# A minibinder for a Sphingobacterium NPCBM/NEW2 domain

The starting design was a 94-residue minibinder whose first strand paired with a strand of the target, an NPCBM/NEW2 domain-containing protein from Sphingobacterium. Structures and binding effects alike were predicted from computer models, not measured.

Target sequence: MKIYRKELYAHAPSLYKFKLAKKWRKLKIRAALCDGAQKPEGIQFIIHGNGKILSSYNVKPNEQHLFDIDVTDIDDLELFTQDQTGNNYNAWSIWCTPCLIK

Starting binder: DYRDWTLKDLLNKVGEGEGLPLMGVGAEDYSYEVYLFKKTARVEAVLKSGRKVVFELLTSELLSDDMTLSEVRNKTIEKTEKIIEEIIKEEENQ

Folding the sequences together gives this model.
């Protein structure tokens, strides 16, 4: 199953849950900050599978990070964004081009 | 979860015109997004049939001010999915 939307707007703190039902082997998804983000320390992008952290990365302005992770046997996929300071002002984060692969 | 916000904190961030995005959920038979307002949580769902459904949950009945963000999300998911499943069952009986 492919995730339909090209962009998941994810102003921190955000959560997207996907019920994968163990049907997929790999997730490819890109993490970035929007042009208006004013978080030089970056925003944490965190991916959980079945309640456990699968991957995380701190994305700074003008950076992109490609997650390419094994989701074999994952039922419950969670995509989180979180600022590092507890202050989410101008925490404009985005998940780009989520793709699930068998 | 790294967030320590409560429902009270979230409600202070809710604007007058737009709801605060709370979360999105995607599943095989439906997807939905939830937006938090001062007194309600608005659910915008798309069913497998393509039908779009919008409904609201009363936060005073479902949530309390001292719930953490994680607890708010979990309670909202539970209630939302119960309602969506009822809607799907009703469609199947028509």
């Amino acid at each position: 199953m492919k995730i339909y939307r090209k962009e998941l707007y994810a102003h921190a703190p955000s959560l997207y849950k996907f019920k994968l039902a163990k049907k997929w082997r790999k997730l490819k998804i890109r993490a970035a900050l929007c042009d208006g983000a004013q978080k030089p320390e970056g925003i944490q992008f965190i991916i959980h599978g079945n309640g456990k952290i699968l991957s995380s990365y701190n994305v700074k302005p003008n950076e992109q990070h490609l997650f390419d992770i094994d989701v074999t046997d994952i039922d419950d996929l969670e995509l989180f964004t979180q600022d590092q300071t507890g202050n989410n002002y101008n925490a404009w984060s985005i998940w780009c081009t989520p793709c699930l692969i068998k | 979860d790294y967030r320590d916000w409560t429902l009270k904190d979230l409600l202070n961030k809710v604007g007058e015109g737009e709801g605060l995005p709370l979360m999105g959920v995607g599943a095989e038979d439906y997807s939905y997004e939830v937006y938090l307002f001062k007194k309600t949580a608005r659910v915008e769902a798309v069913l497998k049939s393509g039908r779009k459904v919008v409904f609201e949950l009363l936060t005073s009945e479902l949530l309390s001010d001292d719930m953490t963000l994680s607890e708010v999300r979990n309670k909202t998911i539970e209630k939302t999915e119960k309602i969506i499943e009822e809607i799907i069952k009703e469609e199947e009986n028509q």

Binder Gly24 and Gly26 made backbone hydrogen bonds with target Leu15, Lys17 and Lys19. The binder's second helix and N-terminal loop also rested on the target, and three glutamates formed salt bridges with target Arg5, Lys19 and Lys23. Every mutation was in the binder, and each mutant was compared with the current lead, the best design up to that point.

## The paired strand

The first mutant combined Gly26Phe with Ala27Thr. Gly26 had offered only backbone bonds, while Ala27, in the following loop, lay against target Lys19. The pair was predicted to stabilize the complex and became the current lead. Phe26 kept the pairing and added contacts with target Tyr4, Arg5, Leu8, Tyr16 and Phe18; Thr27 stayed against Lys19, though binder Tyr30 lost its hydrogen bond there. Covering this largely hydrophobic patch probably helped, but neither mutation was tested alone.

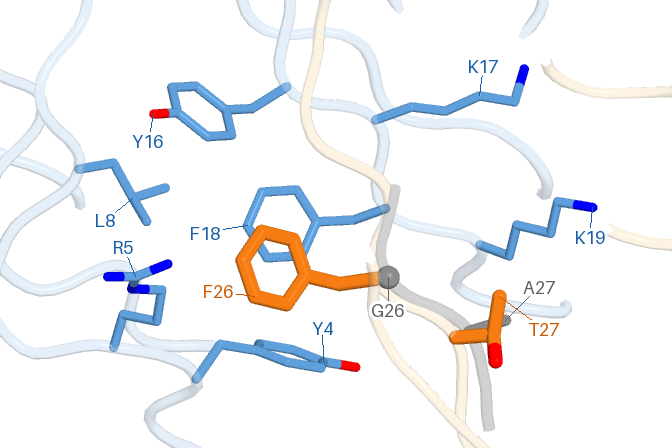
Gly26Phe and Ala27Thr near target Tyr4, Leu8, Tyr16 and Phe18, with old side chains gray, new ones orange and target residues blue. Only one of the repeated predictions is pictured each time, with dashes for its possible hydrogen bonds; the discussion ignores those that don't recur across predictions.

Val25Phe and Glu28Arg came next. The strand's Val25 had leaned on target Lys17, and the loop's Glu28 had grazed target Lys23. Computed binding went down sharply, and the mutant could not be placed reliably. Crowding by the ring or repulsion between arginine and the target's lysines could have been responsible.

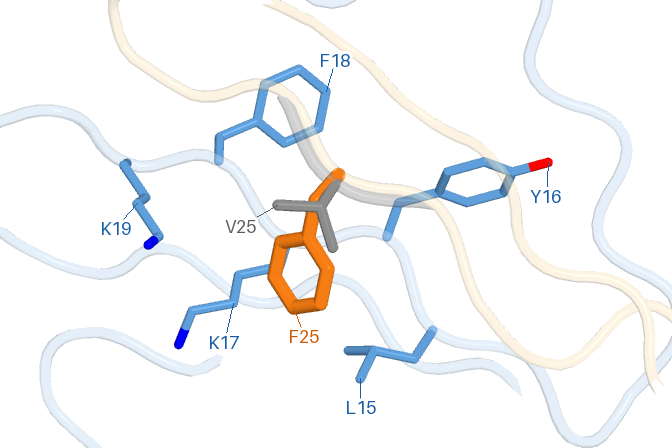
Val25Phe, laid onto the earlier pose, near target Leu15, Lys17 and Lys19.

Phe26Trp enlarged the ring covering the patch around target Leu8 and Phe18. This mutant ranked far lower. Tryptophan kept the backbone bonds and most contacts, losing the one with target Arg5. That loss hardly explained so large a drop, although the bigger ring may have fitted poorly.

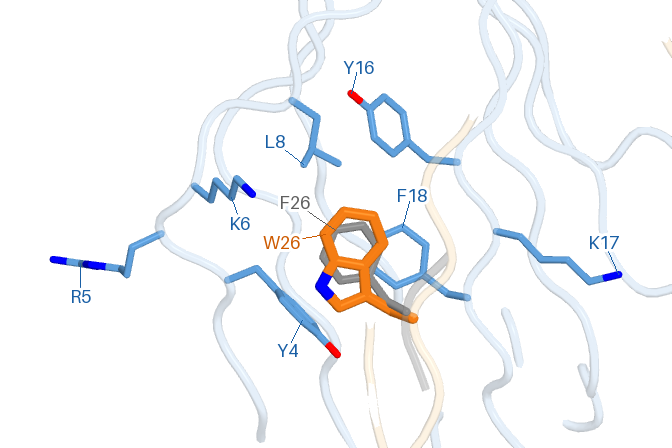
Phe26Trp among target Tyr4, Arg5, Leu8, Tyr16 and Phe18.

## The second helix and the strand beside it

Arg73Tyr replaced a helix residue that hydrogen-bonded to the backbone of target Pro13 and lay against target Leu15. Predicted affinity was about the same, and the lead was retained. Tyrosine lost the hydrogen bond but touched target Leu15 and Phe80. The binder shifted, gaining a salt bridge to target Glu78 and losing one to target Lys19, so gains may have offset losses.

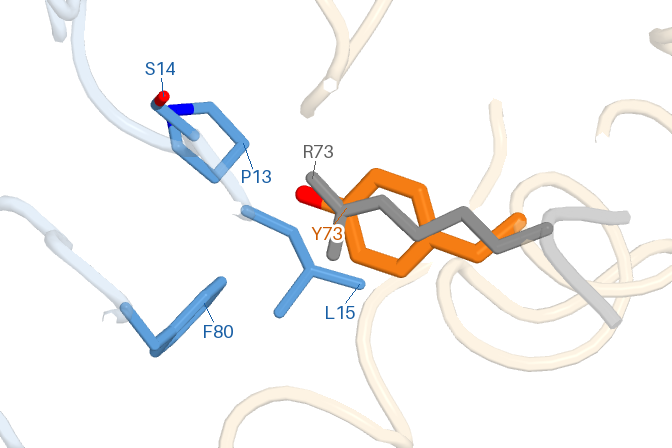
Arg73Tyr beside target Pro13, Leu15 and Phe80.

Met23Phe and Phe26Val altered two strand residues, one resting on target Leu15 and the other on the hydrophobic patch. Together they were predicted to impair binding severely. Phe23 still met Leu15, but Val26 no longer reached target Arg5, Leu8 or Tyr16. Reduced coverage was a plausible cause, though Phe23 may have contributed.

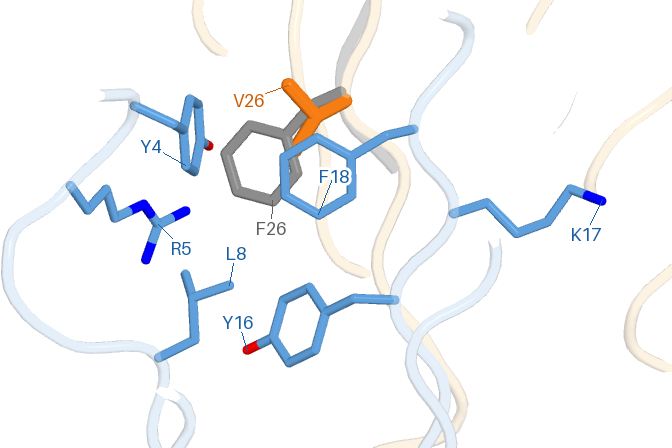
Phe26Val near target Tyr4, Leu8, Tyr16 and Phe18.

## The loops and the central contacts

Asp1Tyr and Glu28Val changed loop residues that only brushed target Gln82 and Lys23, respectively. The mutant ranked lower. Both replacements made only glancing contacts, Tyr1 around target Gln44 and Val28 with target Lys19 and Lys23. Removing a negative charge beside those lysines may have been costly.

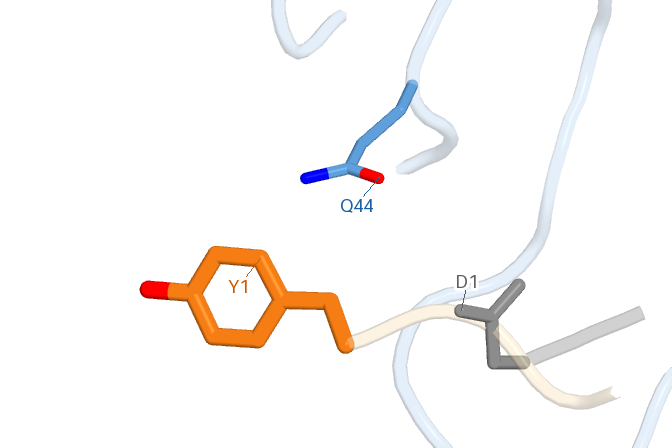
Asp1Tyr near target Gln44, with the old binder laid onto the new pose.

Phe26Tyr added a hydroxyl to the ring on the patch, while Glu33Leu removed the second strand's salt bridge to target Arg5. Predicted affinity was much lower, and no dependable binding arrangement emerged. Burying a polar group, losing the charge pair, or both might have accounted for this.

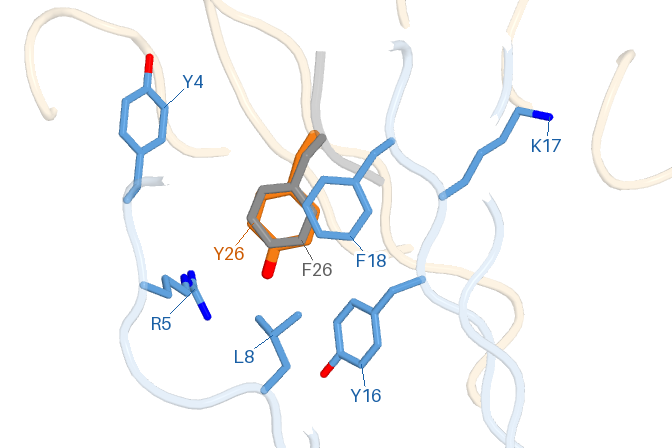
Phe26Tyr with target Tyr4, Arg5, Leu8, Tyr16 and Phe18.

Arg3Asp, at a loop position without lasting target contact, was combined with Arg73Met, at the residue touching target Pro13 and Leu15. The combination was predicted to destabilize the complex. The binder sat differently, with Met73 against target Phe18 and Asp3 still unengaged. Methionine could not donate arginine's hydrogen bond, but the effects of the two mutations were inseparable.

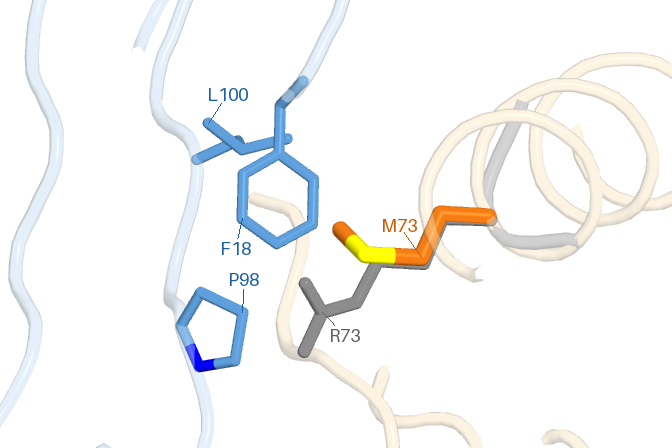
Arg73Met near target Phe18, Pro98 and Leu100, with the old binder laid onto the new pose.

Thr27Arg lengthened the loop residue lying against target Lys19. Computed binding hardly moved, so threonine stayed. Arginine made the same contact, while binder Ile77 gained one with target Lys17 and binder Glu81 lost its salt bridge to Lys19. The position appeared tolerant of different side chains.

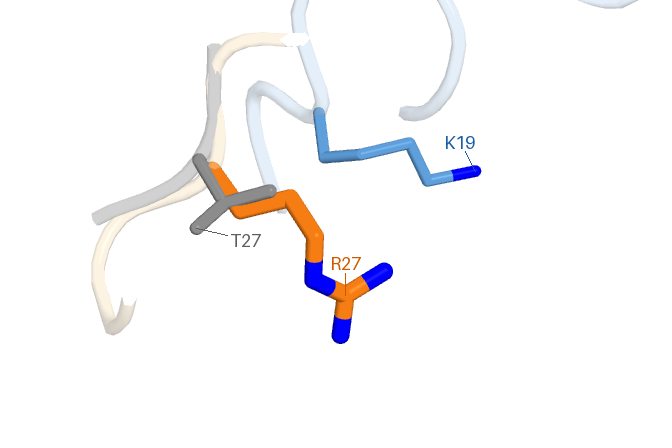
Thr27Arg beside target Lys19.

Gly24Gln added a side chain where the strand's backbone bonded to target Leu15 and Lys17. The change was predicted to impair binding. Glutamine preserved those bonds and touched target Tyr16, but binder Phe26 lost contact with target Leu8, and the salt bridge to target Arg5 disappeared. The extra bulk probably disturbed its neighbors.

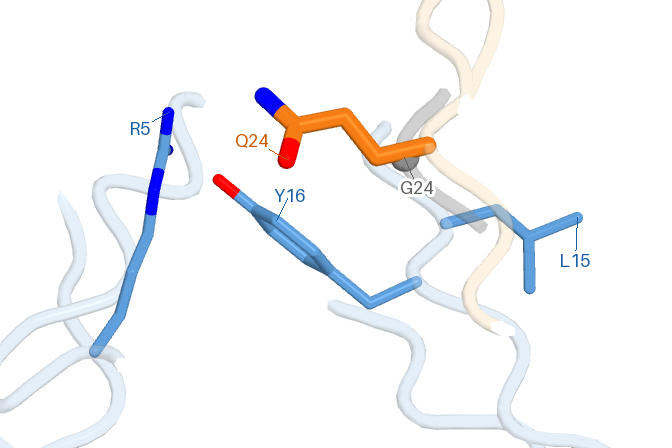
Gly24Gln near target Arg5, Leu15 and Tyr16.

Val25Ala trimmed the strand residue leaning on target Lys17. It ranked far lower, without a trustworthy pose. Valine's branched side chain favors strands and can cover the hydrocarbon part of a lysine. With the phenylalanine mutant, this suggested a need for that intermediate size and shape.

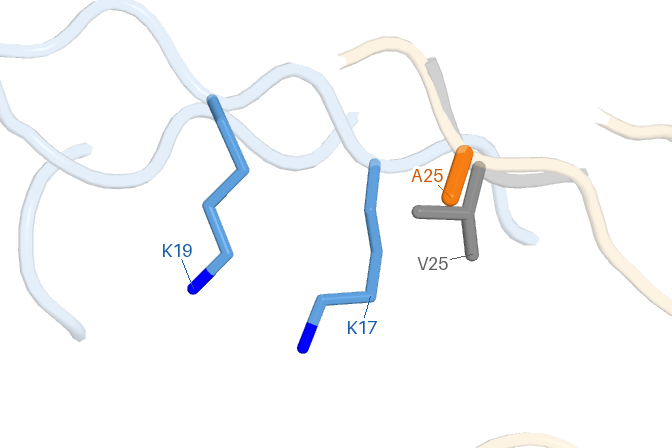
Val25Ala near target Lys17 and Lys19.

## The rim and its neighbors

Arg3Tyr put an aromatic ring at the N-terminal position that had no persistent partner. Predicted affinity was higher, and this mutant became the current lead. Tyr3 lay against target Thr85 and Gly86, and binder Lys13 gained a hydrogen bond to target Asn88, although binder Tyr2 lost contact with target Pro13. A flat ring probably suited the exposed backbone of this target loop.

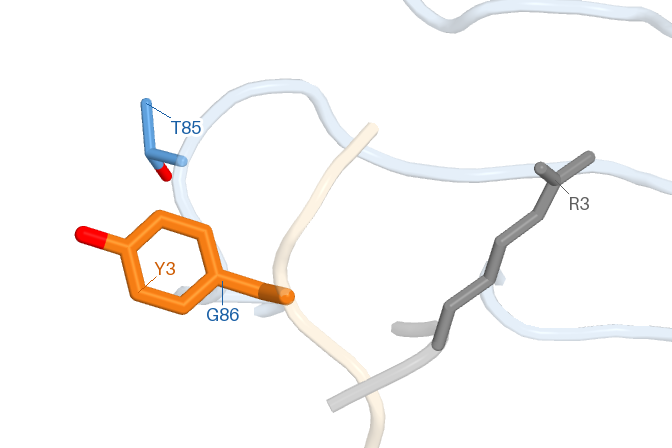
Arg3Tyr near target Thr85 and Gly86, with the old binder laid onto the new pose.

Pro21Phe changed a first-strand residue that had no regular contact with the target. The ranking was essentially unchanged, and proline remained. The ring reached target Ala10 and Tyr16, so added contact alone did not guarantee a predicted gain.

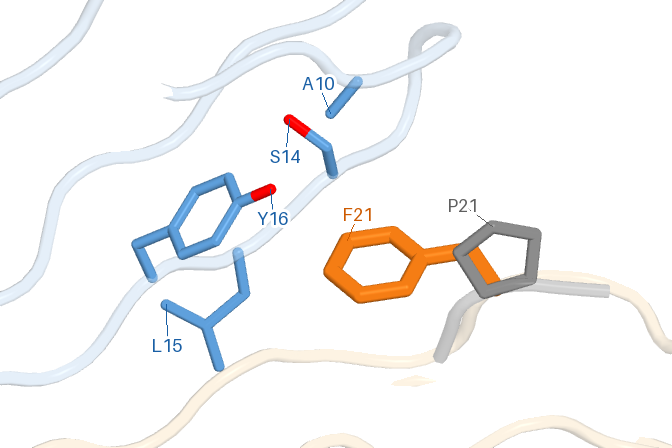
Pro21Phe near target Ala10 and Tyr16.

Asp1Tyr was then tested alone, at a terminus that now skimmed target Gln84. Computed binding stayed about level, and the mutation was not kept. Tyrosine merely grazed target Gln82. This pointed to Glu28Val as the likelier liability in the earlier pair, although the lead had since changed.

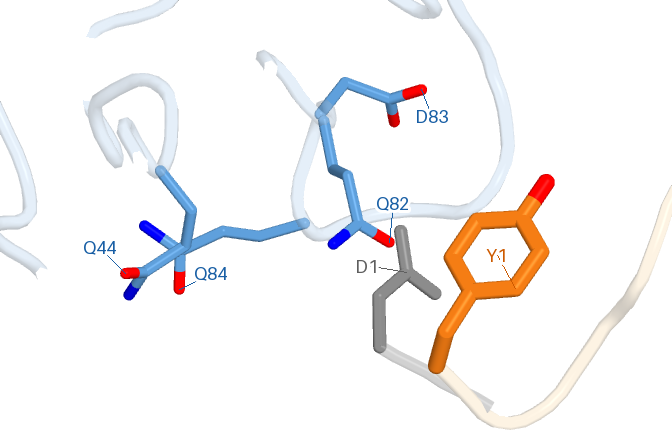
Asp1Tyr near target Gln44, Gln82, Asp83 and Gln84.

Arg73Lys kept the positive charge on the helix residue contacting target Pro13 and Leu15. It was predicted to destabilize the complex greatly. Lysine still touched Leu15 and formed a salt bridge with target Glu78, but lost the backbone hydrogen bond. Tyrosine had lost that bond too without penalty, so perhaps a broad, flat group mattered here more than charge.

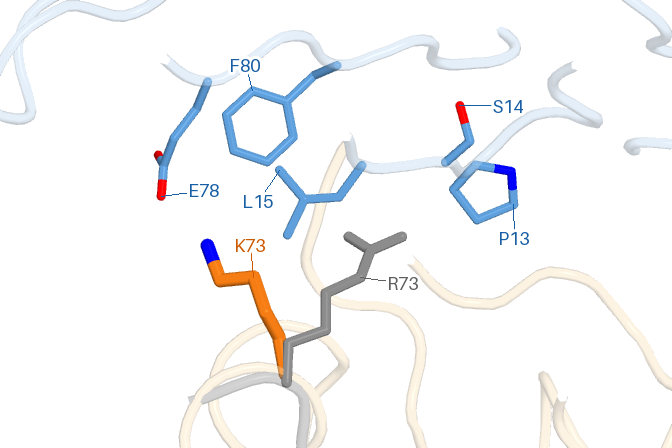
Arg73Lys among target Pro13, Leu15, Glu78 and Phe80.

Lys13Arg and Glu33Asp changed the first helix's hydrogen-bond partner for target Asn88 and the second strand's salt-bridge partner for target Arg5. The pair was predicted to improve binding and became the current lead. Both interactions persisted, while binder Phe26 lost contact with target Tyr16. The contacts did not explain the gain, and neither mutation could be credited separately.

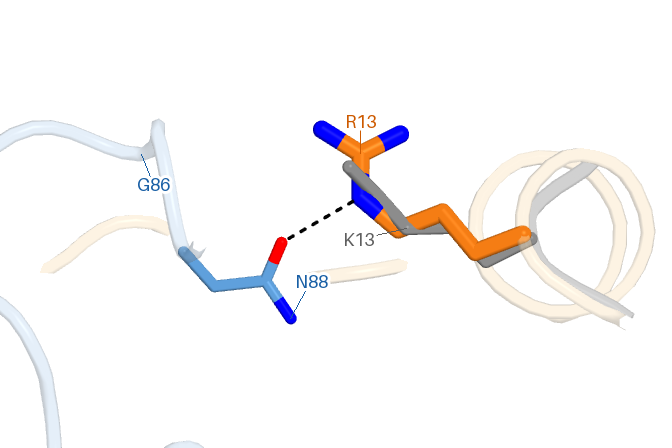
Lys13Arg near target Gly86 and Asn88.

## The whole interface

The best design carried Arg3Tyr, Lys13Arg, Gly26Phe, Ala27Thr and Glu33Asp. It ranked far higher than the start, and its interface was modelled with confidence.

Final binder: DYYDWTLKDLLNRVGEGEGLPLMGVFTEDYSYDVYLFKKTARVEAVLKSGRKVVFELLTSELLSDDMTLSEVRNKTIEKTEKIIEEIIKEEENQ

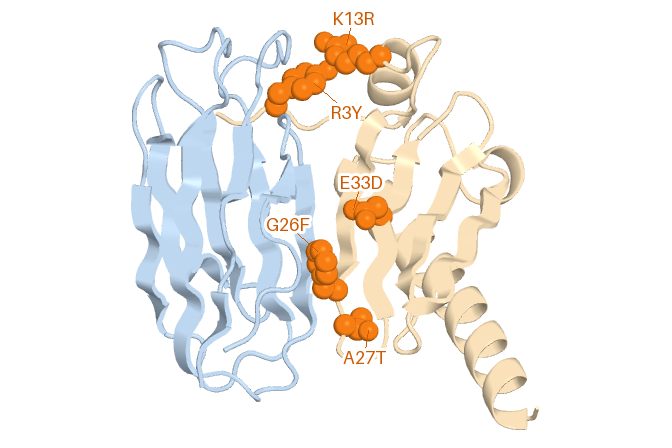
The final complex, with the target pale blue, the binder pale orange and side chains that differ from the start as orange spheres.

The predictions favored a binder strand paired with target Leu15, Lys17 and Lys19, carrying glycine at 24, valine at 25 and phenylalanine at 26 over target Tyr4, Leu8 and Phe18. Around this core they favored tyrosine at binder position 3 against target Gly86, a hydrogen-bond donor at 13 for target Asn88, and arginine or tyrosine at 73 over target Leu15. Acids at binder positions 28, 33 and 81 complemented target Lys23, Arg5 and Lys19, while positions 1, 21 and 27 tolerated the changes tried.

The predictions argued against bulk at 24, resizing 25 or 26, and lysine at 73. They also disfavored removing the acids at 28 and 33, though that evidence came only from double mutants.